The binder covers a face of the ribosome hibernation promoting factor from Bacteroidota that is built mainly from β-strands, with a loop and part of a helix at its edge. This surface mixes aromatic side chains with charged and polar ones.

The target sequence, possibly a single domain of the protein: MNYTENYEGIKLDVQAVDIEISDAIQESIRKKIAKLKRHAKKIDSIDVYFKEEANQATNTKSVRMRVGVPGNDVFAQDEGDNWYQLLDNVEDKLVRQLQKK

The starting binder, a nanobody: QVQLQESGGGLVQAGGSLRLSCAASGTTSIIDIMGWYRQAPGKEREFVATIFSDGFAFYADSVKGRFTISRDNAKNTVYLQMNSLKPEDTAVYYCAVVLADDDTKQYWGQGTQVTVSS

Co-folded model of the target and the binder:
């Protein structure tokens, strides 16, 4: 499942190869973007990548994000077993990076 | 201190190819993210491509399908294969890295010029 949308002036690109991402997860992404906006003067684009590994018993899920800001971008990733927790963790990493700018 | 040395830039005609390289030195830390940015005259520096240590890559829309990023972890070197070059790709290309032990700091190279003539 892949999609692109303009969310509040930000180009959001979501990629989930061979995975269905629920409406609830998509809404969680939008709420995360709203929080990220408070920590940057301008965000141009956001990429989110969801992956699930079939050959593992645990830590089968990963989330990777890029936040495009003027000057240089920030990136974060996490692995685990819960999409919502991974999005929270990745957002926290990105917030820390944006605050250092 | 981390040092980055880009190479592979130059002058090429539209439709041609170039391969950029950037070797990182001066650290024993694992390099989590390596990537390329570019800056054309009078424009802000923009994202081109990045690659994580496991080979996963992000690309800017303007280069998808034409550019390929790769890395050699044993050499701490990142590459950008640029195919089907367009005049709009003309810019100074900068290498950047983020170390695994401090993801709040990004190290930059001095840049290499890429010029695409029509």
């Amino acid at each position: 499942m892949n999609y692109t949308e303009n969310y509040e002036g930000i180009k959001l690109d979501v990629q989930a190869v061979d995975i269905e991402i629920s409406d609830a997860i998509q809404e969680s992404i939008r709420k995360k973007i709203a929080k990220l906006k408070r920590h940057a003067k301008k965000i141009d684009s956001i990429d989110v990548y969801f992956k699930e590994e079939a050959n593992q018993a645990t830590n089968t899920k990963s989330v990777r994000m890029r936040v495009g800001v003027p000057g240089n971008d920030v990136f974060a990733q996490d692995e685990g077993d819960n999409w919502y927790q991974l999005l929270d963790n990745v957002e926290d990493k990105l917030v820390r990076q944006l605050q250092k700018k | 201190q981390v040092q980055l040395q880009e190479s592979g830039g130059g002058l090429v005609q539209a439709g041609g190819s170039l391969r950029l390289s950037c070797a990182a030195s001066g650290t024993t830390s694992i390099i989590d993210i390596m990537g390329w940015y570019r800056q054309a005259p009078g424009k802000e520096r923009e994202f081109v491509a990045t690659i994580f240590s496991d080979g996963f890559a992000f690309y800017a829309d303007s280069v998808k399908g034409r550019f390929t990023i790769s890395r050699d972890n044993a050499k701490n070197t990142v590459y950008l294969q640029m195919n089907s070059l367009k005049p709009e790709d003309t810019a100074v290309y900068y290498c950047a890295v983020v170390l695994a032990d401090d993801d709040t700091k990004q190290y930059w190279g001095q840049g290499t010029q890429v010029t695409v003539s029509s």

Numbering runs sequentially along each chain and follows no antibody scheme. Every structure here is computed, as is every verdict on whether binding rises, falls or holds; nothing is measured. Each round makes replacements in the incumbent, the best design so far, and is compared with it.

## Round 1

Q: Consider I33V in CDR1 with T50L in CDR2. Is the pair predicted to raise, lower or preserve binding?

A: Lower it, by a lot. The binder's Ile33 and Thr50 both rest against target Phe75, and the variant has no reliable docked structure. Shrinking one while enlarging the other may spoil the fit around that ring. The starting design stays.

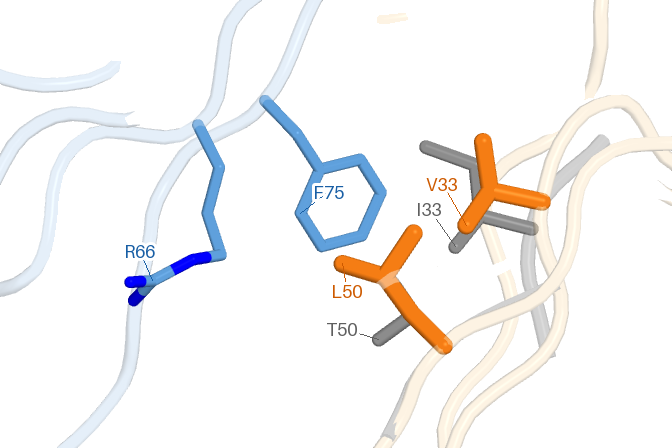
T50L and I33V near target Arg66 and Phe75, with old side chains gray, new ones orange and target residues blue. In every panel, a dashed line is a polar contact in that particular model; the description keeps to bonds found in a majority of the models.

## Round 2

Q: In which direction do I33T and F58E push predicted binding?

A: Steeply downward. Binder Phe58, in CDR2, lies across target Asp47, Arg64, Met65, Arg66 and Phe75; the variant cannot be placed with confidence. Glutamate may be repelled by Asp47, and threonine offers Phe75 less nonpolar surface, but the effects cannot be separated. Neither is kept.

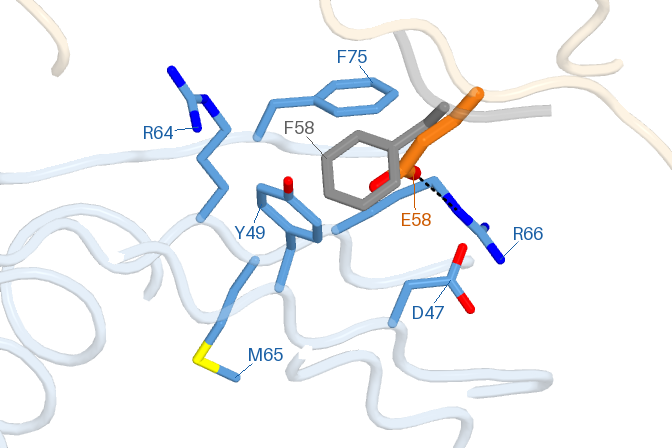
F58E near target Asp47, Arg64, Arg66 and Phe75.

## Round 3

Q: How is predicted binding affected by F56D in CDR2 with D103N in CDR3?

A: Very negatively. The pair removes a ring touching target Tyr49 and Arg64, along with a salt bridge to target Arg96. No dependable model of the complex emerges, and either replacement could be responsible. Both are dropped.

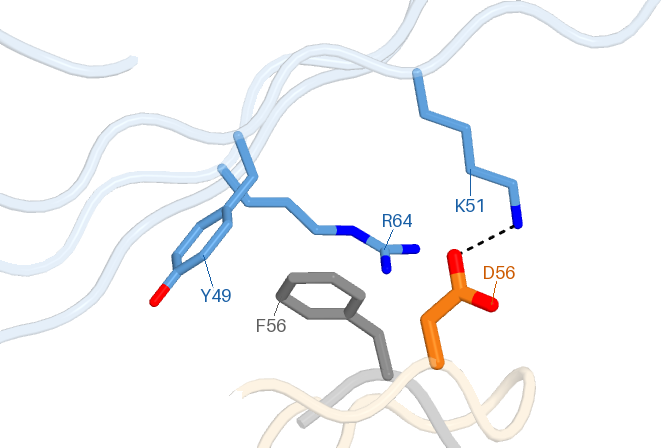
F56D near target Tyr49, Lys51 and Arg64.

## Round 4

Q: Consider F58Y. Is it expected to raise, lower or preserve binding?

A: Lower it. Tyrosine adds only a hydroxyl, yet the binder's placement becomes uncertain. The patch around target Asp47, Arg64 and Arg66 may leave no comfortable spot for that polar group. Phenylalanine stays.

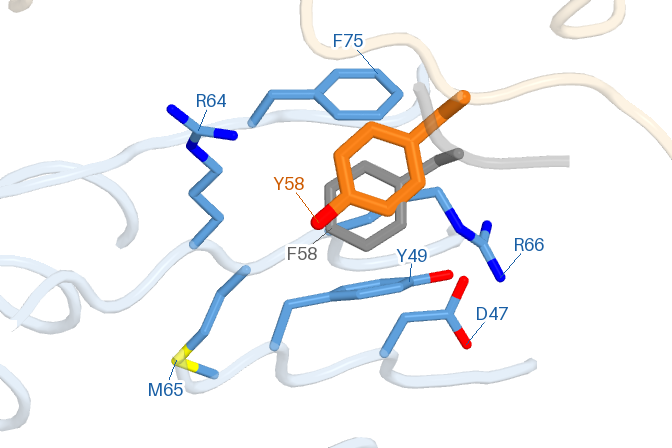
F58Y near target Asp47, Arg64, Arg66 and Phe75.

## Round 5

Q: Which way does F58Q move predicted binding?

A: Downward, again without a reliable docked structure. Glutamine can form hydrogen bonds but lacks a broad, flat face. Together with the tyrosine result, this suggests that the spot suits a wholly nonpolar ring. The incumbent stands.

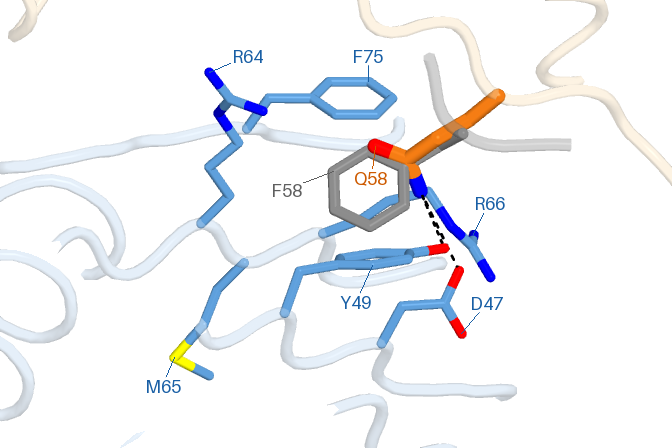
F58Q near target Asp47, Arg64, Arg66 and Phe75.

## Round 6

Q: How does D103S affect computed binding?

A: Negatively. Serine cannot keep the aspartate's salt bridge with target Arg96, and the complex is no longer modelled with confidence. The short side chain probably gives up a contact while supplying nothing in return. It is discarded.

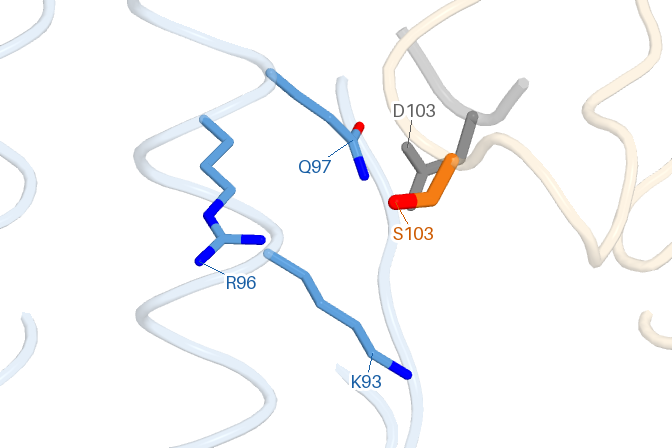
D103S near target Lys93, Arg96 and Gln97.

## Round 7

Q: Consider V98L and D103R, both in CDR3. Are they predicted to raise, lower or preserve binding?

A: Raise it. Binder Val98 has no stable target contact, whereas the longer leucine reaches target Phe75. Arginine gives up the bridge to target Arg96 and only grazes Phe75 and Gln97, so that bridge is dispensable here. The binder's Tyr37 also rearranges its hydrogen bonding with target Asp73. Added nonpolar packing is a plausible benefit, but the credit belongs to the pair, which enters the incumbent.

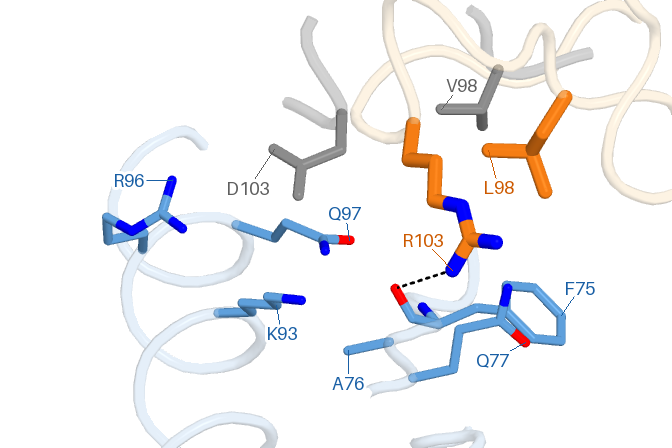
D103R and V98L near target Phe75, Gln77, Arg96 and Gln97.

## Round 8

Q: In which direction does Q106Y, in CDR3, push predicted binding?

A: Sharply upward. The incumbent's glutamine touches target Asn72 and hydrogen-bonds to the backbone of Asp73. Tyrosine keeps both interactions and also lies against Asp73, so its ring probably covers this loop more fully. In CDR2, binder Phe52 gains contact with target Phe75, while binder Phe56 shifts from target Arg64 toward Gln15. Tyr106 is carried forward.

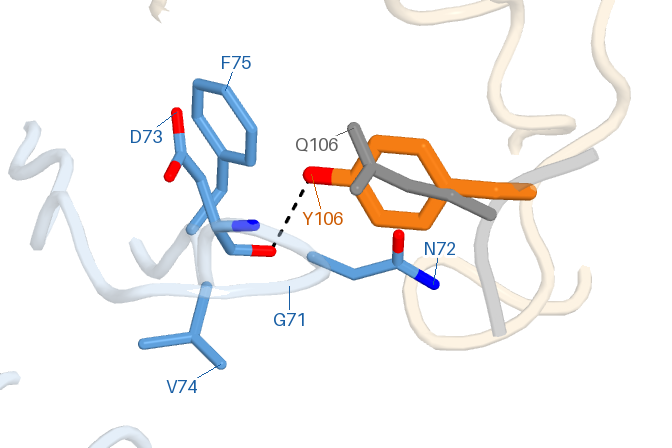
Q106Y near target Asn72, Asp73 and Phe75.

## Round 9

Q: How is predicted binding affected by F56Y with L98F?

A: Very negatively. Binder Tyr56 keeps its neighbours, target Gln15 and Tyr49, adding a hydrogen bond to Gln15 and contact with Val17. Binder Phe98 still meets target Phe75. However, the binder's Thr104 leaves target Gln97, and its Lys64 approaches the like-charged target Lys11. The larger side chains may shift the binder unfavorably, though the contacts hardly explain so large a fall. Neither is kept.

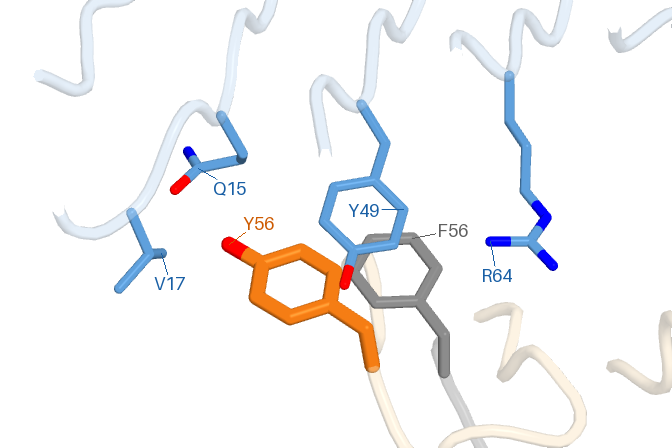
F56Y near target Gln15, Val17 and Tyr49.

## Round 10

Q: Consider F52A with Y106H. Is the pair expected to raise, lower or preserve binding?

A: Lower it. Binder Phe52 leans on target Arg64 and Phe75, whereas alanine only brushes Arg64. Histidine retains tyrosine's contacts with target Asn72 and Asp73, including the backbone hydrogen bond. Losing the ring at 52 is the more visible cost, but the smaller ring at 106 may contribute. The incumbent holds.

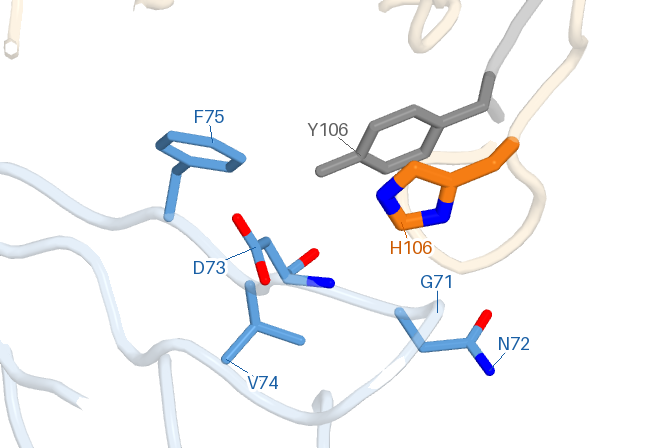
Y106H near target Asn72, Asp73 and Phe75.

## Round 11

Q: Which way do R103P and Y106N move predicted binding?

A: Far downward, leaving no trustworthy placement. In the incumbent, binder Arg103 now touches and hydrogen-bonds to target Gln77. Proline cannot donate that bond and may distort CDR3, while asparagine offers the target's Asn72–Asp73 loop less surface than tyrosine. Both are rejected.

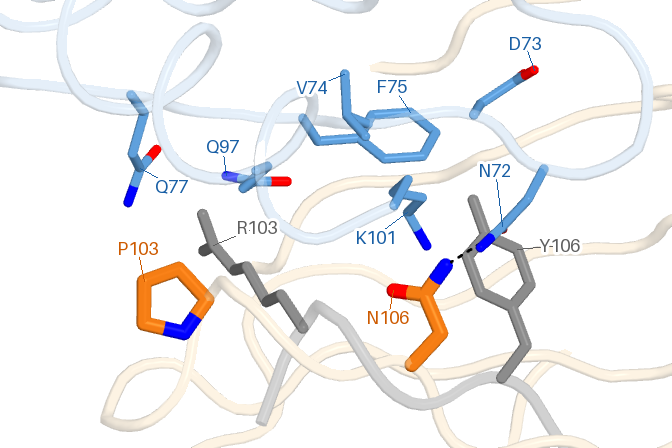
Y106N and R103P near target Asn72, Asp73 and Gln77.

## Round 12

Q: How does I33M affect computed binding?

A: Very negatively. Methionine touches target Phe75 just as isoleucine does, so the contacts do not explain the drop. Isoleucine's branched, less flexible shape may fit the ring better. It stays.

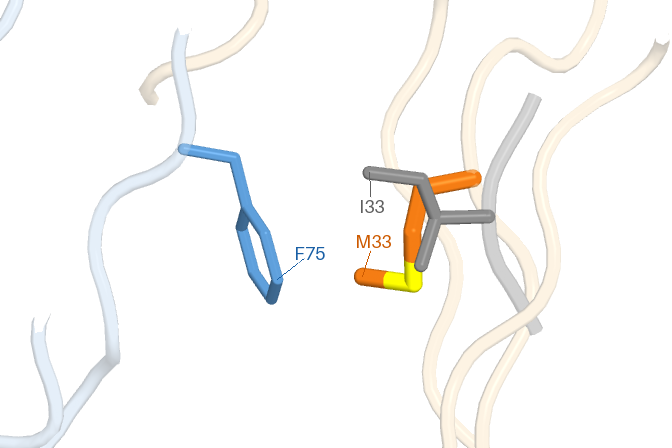
I33M beside target Phe75.

## Round 13

Q: Consider Y106S. Is it predicted to raise, lower or preserve binding?

A: Lower it greatly. Serine still touches target Asn72 but loses both the packing and the backbone hydrogen bond at Asp73. Elsewhere, binder Phe52 parts from target Arg64 and binder Thr104 from target Gln97. A hydroxyl on so short a side chain apparently cannot substitute for tyrosine, which remains.

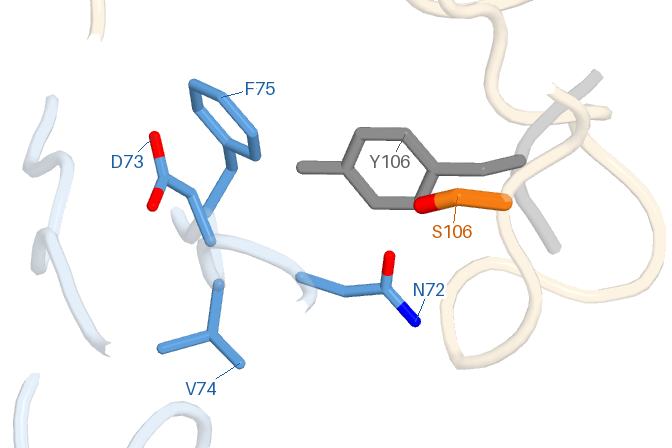
Y106S near target Asn72, Asp73 and Phe75.

## Round 14

Q: In which direction does F56G push predicted binding?

A: Upward. Phenylalanine lies against target Gln15 and Tyr49, which glycine scarcely reaches, but other binder residues make new contacts. Phe52 meets target Tyr49, Asp54 forms a backbone hydrogen bond with target Lys51, and Asp32 in CDR1 forms a salt bridge with target Arg64. Binder Phe58, meanwhile, leaves target Arg64 and Arg66. Removing the ring and freeing the backbone probably lets CDR2 settle better on the strands. Gly56 joins the incumbent.

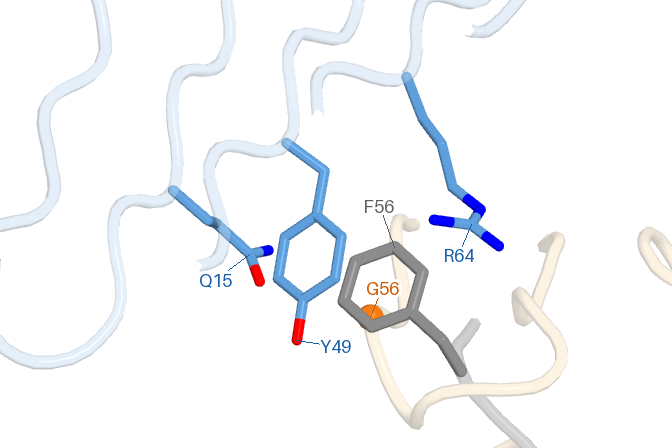
F56G near target Gln15, Tyr49 and Arg64.

## Round 15

Q: How is predicted binding affected by R103S?

A: Very negatively. Binder Arg103 rests on target Gln77, although it lies near the like-charged target Arg64. Serine removes that possible repulsion, but loses Gln77 and only skims target Phe75. Arginine's reach seems to outweigh any charge penalty, and it stays.

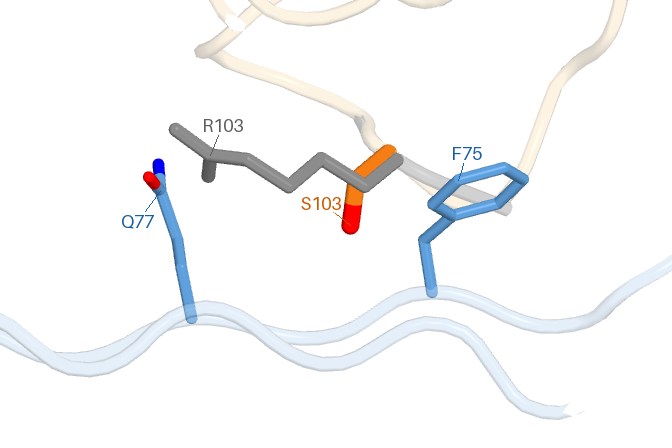
R103S near target Phe75 and Gln77.

## Round 16

Q: Consider F52Y. Is it expected to raise, lower or preserve binding?

A: Preserve it. Either ring sits against target Tyr49, Arg64 and Phe75. Binder Asp54 trades its backbone hydrogen bond with target Lys51 for a salt bridge and adds a hydrogen bond to target Tyr49, with no clear net gain. The ring appears to do the work, and the hydroxyl is tolerated. Phe52 is retained.

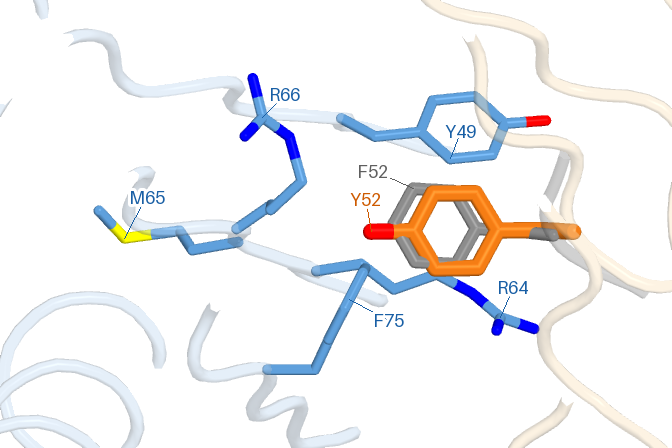
F52Y near target Tyr49, Arg64 and Phe75.

## Round 17

Q: Which way does S53Q, in CDR2, move predicted binding?

A: Nowhere; it stays about level. Serine and glutamine alike only graze target Arg64, so this position probably contributes little. The incumbent is unchanged.

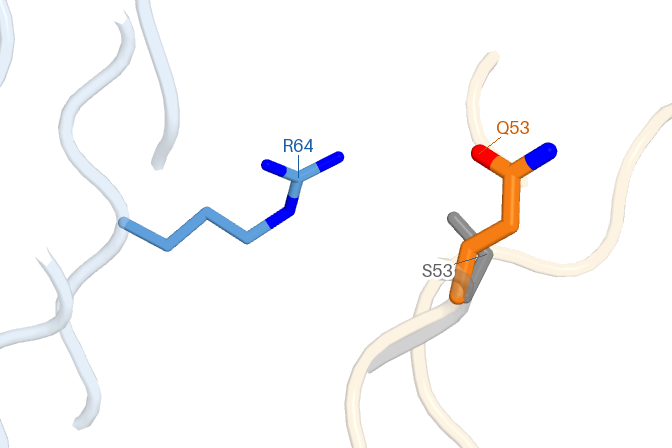
S53Q near target Arg64.

## Round 18

Q: How does Y106Q affect computed binding?

A: Very negatively. Binder Tyr106 now lies against target Asn72, Asp73 and Phe75 and hydrogen-bonds to the Asp73 backbone. Restoring glutamine leaves only faint contact with them and loses the bond. The ring's value thus appears to persist alongside Gly56, and tyrosine stays.

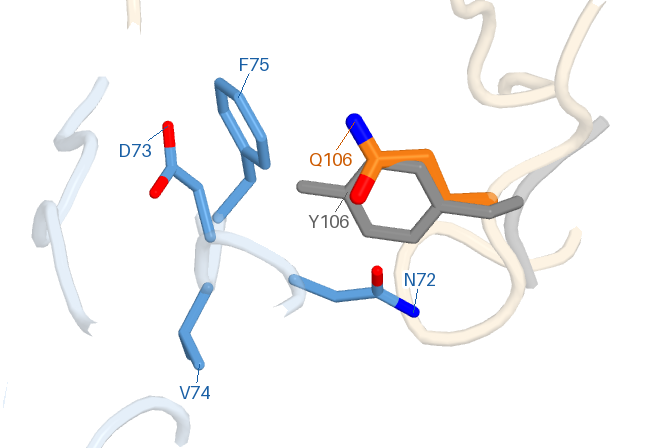
Y106Q near target Asn72, Asp73 and Phe75.

## Round 19

Q: Consider I33V with D54W. Is the pair predicted to raise, lower or preserve binding?

A: Lower it greatly. Binder Asp54 touches target Tyr49 and Lys51, makes a backbone hydrogen bond with Lys51 and forms a salt bridge with Arg64. Tryptophan merely rests against Lys51 and Arg64. Valine still meets target Phe75, but binder Thr50 no longer does. Lost charge pairing and looser packing could both matter, and neither replacement is kept.

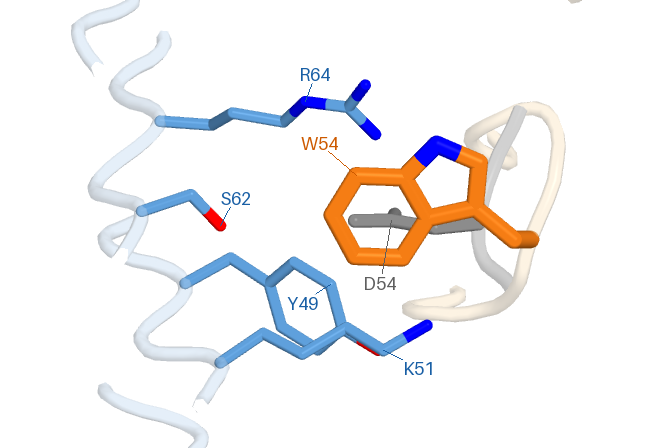
D54W near target Tyr49, Lys51 and Arg64.

## What the target wants

The best design is the incumbent from round 14, carrying F56G, V98L, D103R and Q106Y. It is predicted to bind far better than the starting nanobody, through a confidently modelled interface.

Its sequence: QVQLQESGGGLVQAGGSLRLSCAASGTTSIIDIMGWYRQAPGKEREFVATIFSDGGAFYADSVKGRFTISRDNAKNTVYLQMNSLKPEDTAVYYCAVLLADDRTKYYWGQGTQVTVSS

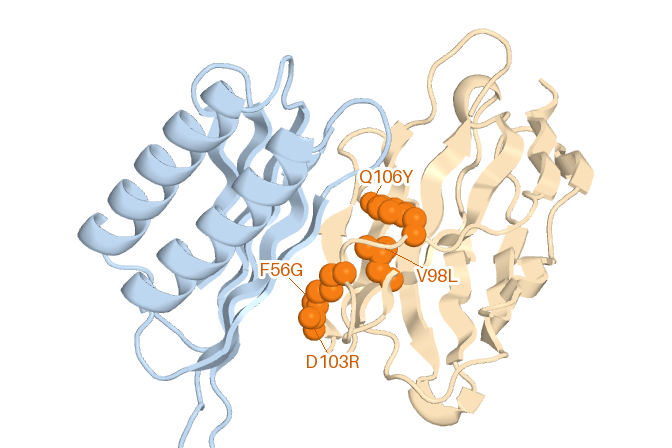
The whole final complex, with the target pale blue, the binder pale orange and side chains that differ from the start as orange spheres.

The predictions favor close packing around target Phe75, supplied by the binder's Ile33, Thr50, Phe52, Leu98 and Tyr106. Among these, the clearest preferences are isoleucine over methionine at 33 and tyrosine over serine or glutamine at 106, where the ring also covers the target's Asn72–Asp73 loop. Either phenylalanine or tyrosine serves at 52.

Along the strands, they favor glycine at binder position 56 and phenylalanine at 58, which ends up against target Asp13, Gln15, Asp47, Val48 and Tyr49. Binder position 103 suits a long arginine reaching target Gln77, while 53 accepts serine or glutamine. Acidic side chains complement the target's basic ones in the model: binder Asp32 and Asp54 pair with target Arg64, and binder Asp61 with target Lys11, though none is tested alone.

The predictions argue against polar replacements at binder position 58, serine at 103 or 106, and reshaping the side chain at 33. Tryptophan at 54, leucine at 50, alanine at 52 and phenylalanine at 98 appear only in losing pairs, so they call for caution without being individually to blame.